Biochemist: The surface this nanobody covers is a patch of strands and loops on elongation factor P from Sphingomonadales, where leucines and other nonpolar residues lie among charged and polar ones.

The target sequence, possibly a single domain, is: MPILVAAVCLAAPAPALSQSGAPLTTLPVGRYQCSLPGDAGGAAWVPIEELRFSIKNASRYLSPQGDGTYLMRGKELVFTRGPLKDQRFQRMGTSILRKIGVDGSLSRLRCVRTGPLQ

The starting nanobody is: QVQLVESGGGSVQAGGSLRLSCAASGQTSSILSMGWFRQAPGKEREGVAALRRKDGSTYYADSVKGRFTVSLDNAKNTVYLQMNSLKPEDTALYYCAASLTSSNLLLDLEIFLYWGQGTQVTVSA

Predicted complex (target, then binder):
């Protein structure tokens, strides 16, 4: 009779913890560089040198154009203040971000963590 | 946070002219490039003309070279598109866009982070 309660244990693992795409509380601290795919016959990725930023901590970033704040909502990075305000990126795996365009579709623009803060 | 507001769209006969304006507001000192894109029904959005703020360089799609001129008034943070000798195939929704980059990819929409809502241009035969 007590064992029938075992079916309940399973609901506990909670969606927040069981999904591989569960929100990371922090985007890895470090420097990020954004790039576009290269042309046929050229480099696979062409960096957009002025489009870069550093993640300082759970809420702050720096860029060549100034600093600001960001927020992680699940897999989505949203810049909330500063030069990149309202720009949205989808996190793809550990350290790759793809820009979400104005129409909500994923762009070929991606940003990749290139190293730790200096 | 940059906001872009286009104006100057409308209807015109083939051979006519229109001048589009795009006023930028907010953190405009971070903008390194501005441009115009267009989208006709059933087509993908395409680059029309762009300008790099640093040196004033301009870039044009082949289909508009010699007919369209992009210019910038830095004091007003306003980019203009003078469209002359308009053709029915220029009919589209015209978007202003701004970028934090000064790369040579100025007609590539993917480097543009800020967009206006668009202004309609209609050219009658």
């Amino acid at each position: 009779m007590p064992i029938l309660v075992a079916a309940v244990c399973l609901a506990a693992p909670a969606p927040a913890l069981s999904q591989s795409g569960a929100p990371l509380t922090t985007l890895p601290v470090g420097r990020y560089q954004c790039s576009l795919p290269g042309d046929a016959g050229g480099a696979a990725w062409v960096p957009i040198e002025e489009l870069r930023f550093s993640i300082k901590n759970a809420s702050r970033y720096l860029s060549p154009q100034g600093d600001g704040t960001y927020l992680m909502r699940g897999k989505e990075l949203v810049f909330t203040r500063g030069p990149l305000k309202d720009q949205r990126f989808q996190r793809m795996g550990t350290s790759i971000l793809r820009k979400i365009g104005v129409d909500g579709s994923l762009s070929r623009l991606r940003c990749v963590r290139t190293g730790p803060l200096q | 946070q940059v906001q872009l507001v286009e104006s100057g769209g409308g209807s015109v006969q083939a051979g006519g002219s229109l001048r589009l304006s795009c006023a930028a507001s907010g953190q405009t000192s971070s903008i390194l490039s501005m441009g115009w894109f267009r989208q006709a029904p059933g087509k993908e959005r395409e680059g029309v003309a762009a300008l790099r703020r640093k040196d004033g360089s301009t870039y044009y799609a082949d289909s508009v070279k010699g007919r369209f001129t992009v210019s910038l008034d830095n004091a007003k943070n306003t980019v203009y598109l003078q469209m002359n000798s308009l053709k029915p195939e220029d009919t589209a929704l015209y978007y202003c866009a701004a970028s934090l980059t000064s790369s040579n990819l100025l007609l590539d929409l993917e480097i543009f982070l800020y967009w206006g809502q668009g202004t309609q241009v209609t050219v009658s035969a």

How do they meet?

Structural biologist: Mostly through the binder's CDR3 loop, with help from CDR1 and the framework. Numbering runs sequentially along each chain and follows no antibody scheme. However plausible they seem, all the structures and binding effects here are computed, not measured.

Biochemist: What does the swap D108P do in CDR3?

Structural biologist: Predicted binding stays about the same. The binder's Asp108 only grazes the target's Arg108, whereas proline rests against target Leu36. Elsewhere, binder Thr101 gains a hydrogen bond to target Glu50, and binder Glu110 stops packing against target Arg108. These gains and losses may cancel. The starting design remains the current lead.

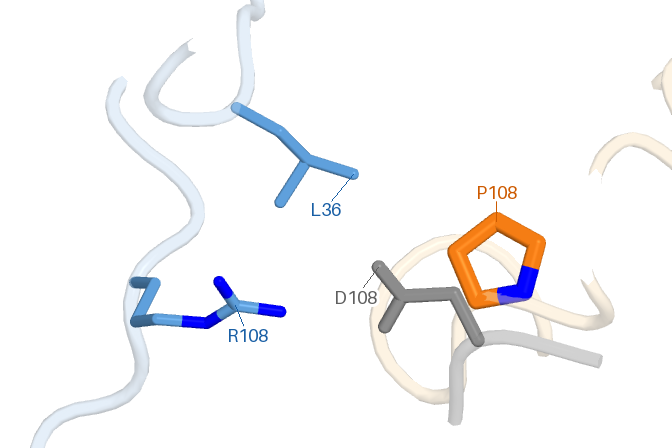
D108P is shown near target Leu36 and Arg108, with the old side chain gray, the new one orange and target residues blue. The close-ups each come from a single predicted structure, whose polar contacts are dashed; the text follows the consensus of the predictions, so the two can differ.

Biochemist: What about T101L/E110Q, in the same loop?

Structural biologist: That pair is predicted to impair binding severely. In the current lead, Thr101 touches target Ile48, while Glu110 lies against target Leu36 and forms a salt bridge with target Arg108. The mutant cannot be placed reliably on the target, so its contacts are unknown. Neutral glutamine cannot keep the salt bridge, and leucine adds bulk while removing a hydroxyl. Either swap could be responsible, and neither is kept.

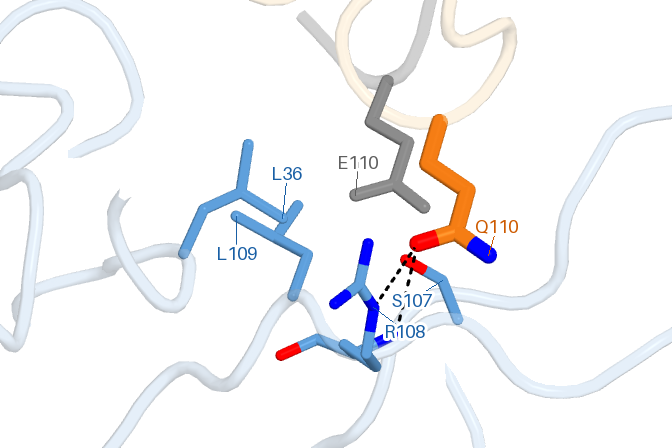
E110Q is shown with target Leu36, Ser107, Arg108 and Leu109.

Biochemist: How does the CDR3 mutant L100Y/L113V fare?

Structural biologist: The modelled interaction gets much weaker. Leu100 normally meets target Gln65. Leu113 nestles against target Leu51, Gln87 and Lys99, with a backbone hydrogen bond to Gln87. No dependable pose emerges for the mutant. Tyrosine might be too large or valine too short, but their effects cannot be separated, and both leucines stay.

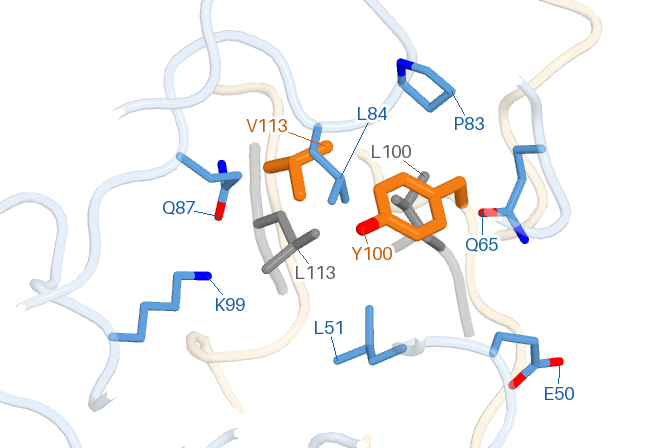
L100Y/L113V is shown with target residues including Leu51, Gln65, Gln87 and Lys99.

Biochemist: And S102A, also in CDR3?

Structural biologist: It leaves predicted binding essentially unchanged. Ser102 has no consistent target contact, and alanine merely brushes target Glu50, so this hydroxyl seems dispensable. Binder Thr101 again gains its hydrogen bond to Glu50 without a clear benefit. The swap is not carried forward.

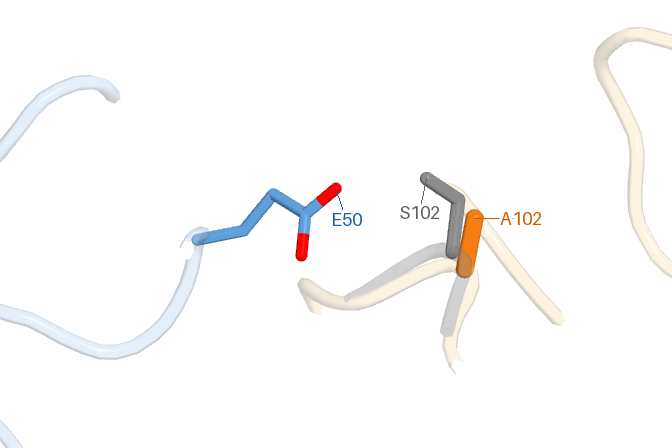
S102A is shown beside target Glu50.

Biochemist: What happens with L105R, further along the loop?

Structural biologist: This swap is predicted to improve binding. Leu105 hardly reaches target Leu36, but arginine packs against it and donates a hydrogen bond to the backbone of target Pro37. A long nonpolar stem with a polar tip probably suits a spot where a leucine adjoins an available backbone oxygen. This mutant becomes the current lead.

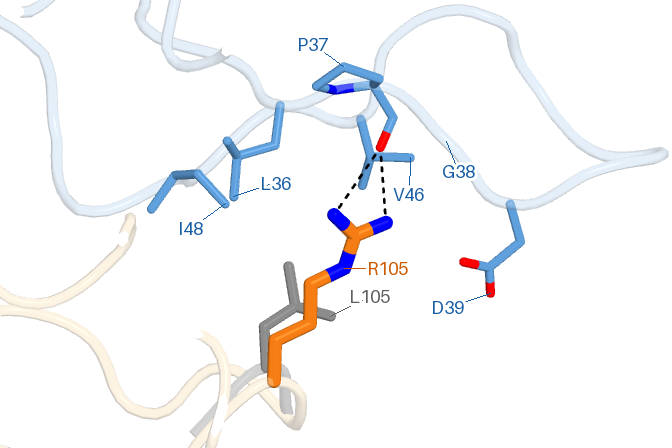
L105R is shown with target residues including Leu36, Pro37 and Asp39.

Biochemist: On that background, what does L113W do?

Structural biologist: The modelled interaction becomes much stronger. In the current lead, Leu113, near the end of CDR3, contacts target Leu51 and Gln87. Tryptophan keeps both, along with the backbone hydrogen bond to Gln87, and also reaches target Leu84, Phe89, Lys99 and Leu109. Its broad ring appears to fill a largely hydrophobic pocket that leucine only partly occupies. L113W joins L105R in the current lead.

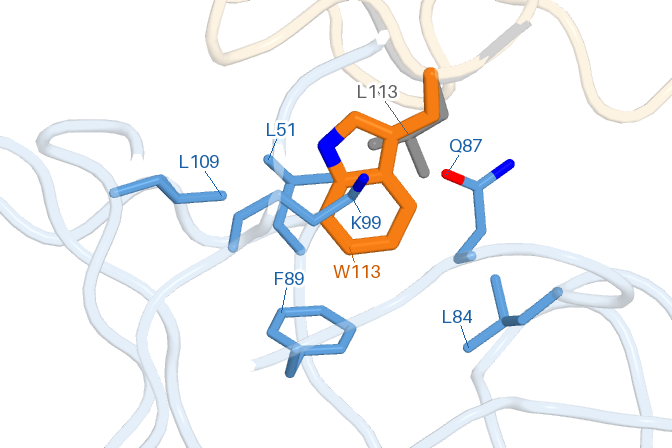
L113W is shown among target Leu51, Leu84, Gln87, Phe89, Lys99 and Leu109.

Biochemist: What comes of E110M/I111T, just before it in CDR3?

Structural biologist: Binding is predicted to be greatly impaired. Beforehand, Glu110 touches target Leu36 and pairs with target Arg108, while Ile111 sits against target Ile48 and Leu51. The mutant has no trustworthy placement. Methionine removes the negative charge, and threonine offers less hydrophobic surface, so either loss could matter. The current lead stands.

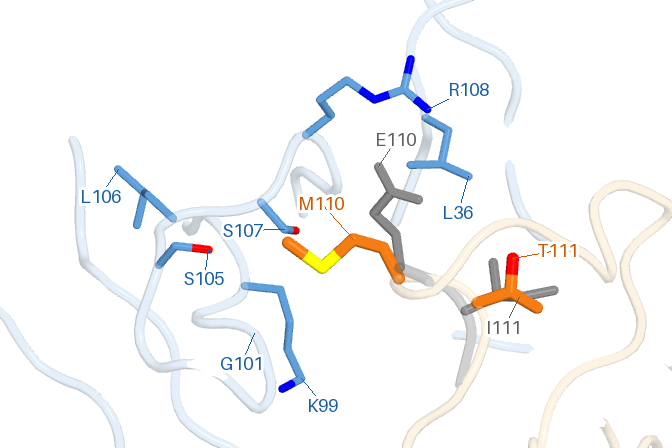
E110M/I111T is laid onto the earlier design's pose, near target residues including Leu36, Lys99 and Arg108.

Biochemist: How about L100R on its own?

Structural biologist: It makes the modelled interaction far weaker. Leu100 lies against target Leu51 and Gln65. Arginine retains both, reaches target Leu84 and forms a hydrogen bond to Gln65, so the contacts do not explain the result. One possibility is that partly burying a charge beside leucines costs more than the new bond repays. Leu100 stays.

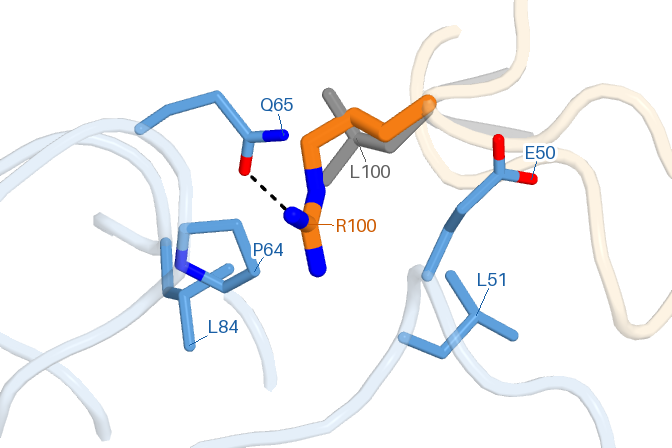
L100R is shown with target Glu50, Leu51, Pro64, Gln65 and Leu84.

Biochemist: What does the CDR3 pair N104G/D108R do?

Structural biologist: Together they are predicted to improve binding. Neither asparagine nor glycine at 104 makes a lasting target contact. Binder Asp108, which in the current lead has a salt bridge to the target's Arg108, becomes an arginine resting on target Leu36. Meanwhile, binder Arg105 gives up its contacts with target Leu36 and Pro37, but also moves away from the like charge of target Arg108.

Less repulsion there, or extra backbone freedom from glycine, might outweigh the lost bonds. Touching Leu36 may not suffice, since proline at 108 does so without benefit. Neither swap can take the credit alone, and both enter the current lead.

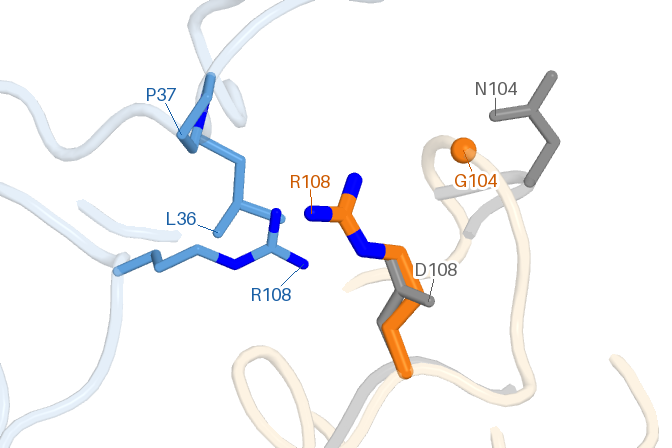
N104G/D108R is shown with target Leu36, Pro37 and Arg108.

Biochemist: With those in place, what about R105Q?

Structural biologist: The modelled interaction holds roughly steady. Arg105 now forms a salt bridge with target Asp39, whereas glutamine finds no stable partner. That bridge apparently adds little, as is common for charge pairs exposed to water. The value of a side chain may therefore shift when its neighbours change. The current lead keeps arginine.

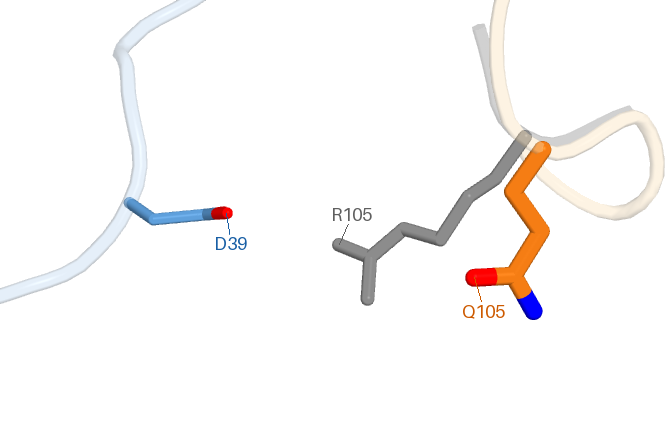
R105Q is shown beside target Asp39.

Biochemist: And Q27A/L100V, spanning CDR1 and CDR3?

Structural biologist: This mutant is predicted to impair binding sharply. Gln27 leans on target Pro83, a contact alanine loses. At 100, valine keeps target Gln65 but no longer reaches target Leu51. Packing also disappears between binder Leu32 and target Glu50, binder Thr101 and target Leu51, and binder Arg108 and target Leu36. The shorter side chains may loosen the wider interface, though their separate shares are unknown. Both swaps are dropped.

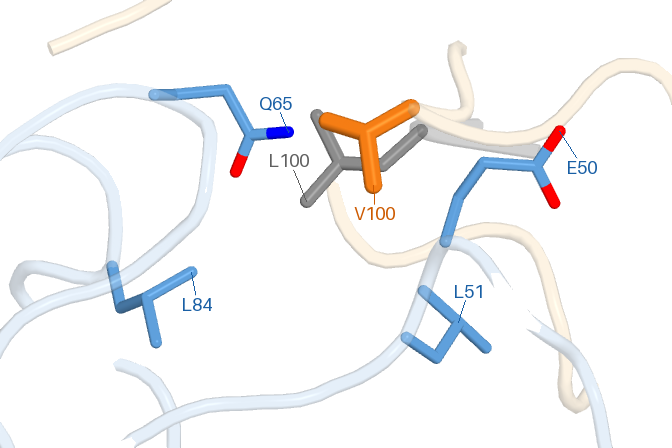
L100V is shown with target Glu50, Leu51, Gln65 and Leu84.

Biochemist: What is the effect of T101F in CDR3?

Structural biologist: The modelled interaction weakens greatly. Thr101 fits against target Ile48, Glu50 and Leu51 and hydrogen-bonds to Glu50. Phenylalanine touches the same residues without that bond. Binder Ser102 picks up hydrogen bonds to Glu50, but binder Gln1, Ser30 and Leu100 lose their packing against target Lys85, Gln65 and Leu51, respectively. The ring may push the binder out of position, and the swap is not kept.

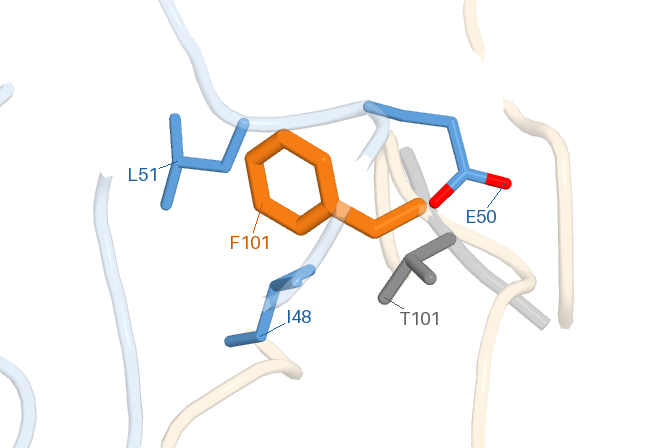
T101F is shown with target Ile48, Glu50 and Leu51.

Biochemist: And T101I at the same position?

Structural biologist: It too is predicted to impair binding severely. Isoleucine keeps threonine's packing partners but loses the hydrogen bond, and binder Leu32 parts from target Glu50. Isoleucine branches like threonine, so the site seems to prefer something both small and polar. The hydrogen bond alone is an incomplete explanation, because its appearance in the D108P and S102A mutants brings no clear gain. Thr101 remains.

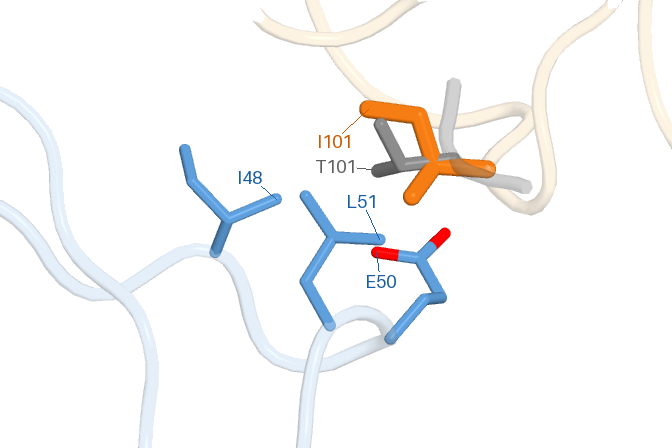
T101I is shown beside target Ile48, Glu50 and Leu51.

Biochemist: What does Y114E do at the end of CDR3?

Structural biologist: The result is a much weaker modelled interaction. Tyr114 hydrogen-bonds to the backbone of target Pro83, while glutamate only skims target Gln87. Binder Leu100 loses target Leu51 and Gln65, and binder Thr101 loses its bond to target Glu50. New hydrogen bonds from binder Ser102 to Glu50, and packing of binder Ile111 against target Ile48, do not compensate. Tyrosine may steady the loop by donating a bond that charged glutamate cannot, and it stays in the current lead.

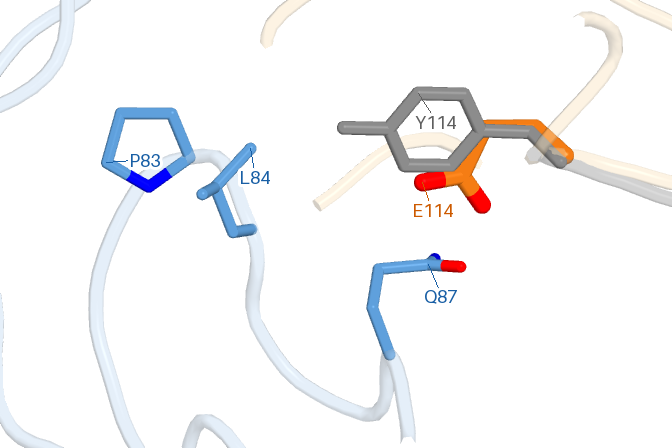
Y114E is shown with target Pro83, Leu84 and Gln87.

Biochemist: How does L32I/E110K, in CDR1 and CDR3, turn out?

Structural biologist: It is predicted to impair binding heavily. Leu32 ordinarily rests against target Glu50, and Glu110 contacts target Leu36 and pairs with target Arg108. The mutant's position on the target is uncertain. Lysine would put a positive charge beside that arginine, a plausible penalty, but isoleucine's different branching could also contribute. Neither swap is adopted.

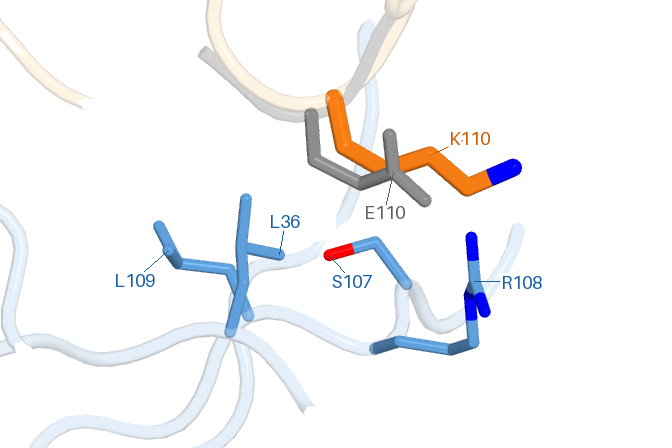
E110K is laid onto the earlier design's pose, with target Leu36, Ser107, Arg108 and Leu109.

Biochemist: Which design comes out best overall?

Structural biologist: The one carrying N104G/L105R/D108R/L113W, whose modelled interaction is much stronger than the starting design's and whose interface is predicted with confidence.

Its sequence is: QVQLVESGGGSVQAGGSLRLSCAASGQTSSILSMGWFRQAPGKEREGVAALRRKDGSTYYADSVKGRFTVSLDNAKNTVYLQMNSLKPEDTALYYCAASLTSSGRLLRLEIFWYWGQGTQVTVSA

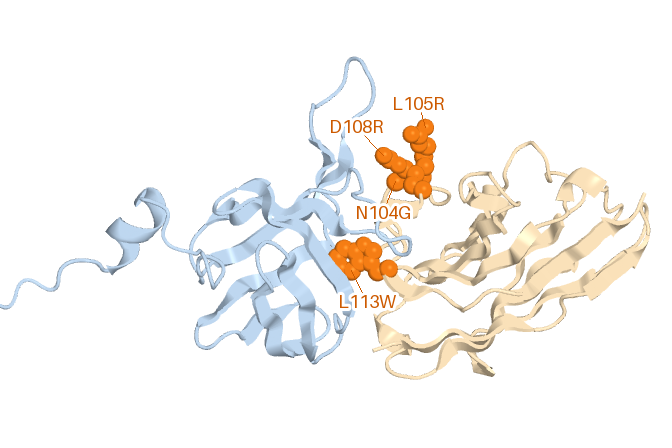
The whole final complex is shown with the target pale blue, the binder pale orange and side chains that differ from the start as orange spheres.

Biochemist: So what does this target want from a binder?

Structural biologist: The predictions favor an interface carried by CDR3, with a large aromatic side chain, tryptophan, at binder position 113 filling the pocket around target Leu51, Leu84, Phe89 and Leu109. They also favor leucine at 100 against target Leu51 and Gln65, a small, polar threonine at 101 beside target Glu50, and tyrosine at 114 bonding to the backbone of target Pro83. Glutamate at 110, opposite target Arg108, looks worth keeping, although every swap there comes paired with another.

Binder positions 102, 105 and 108 are more tolerant, and glycine at 104 is favored together with arginine at 108. The predictions argue against arginine at 100, larger nonpolar residues at 101, glutamate at 114 and, less certainly, losing the negative charge at 110. Extra contacts seem to help only when the side chain's size and polarity suit the surface it meets.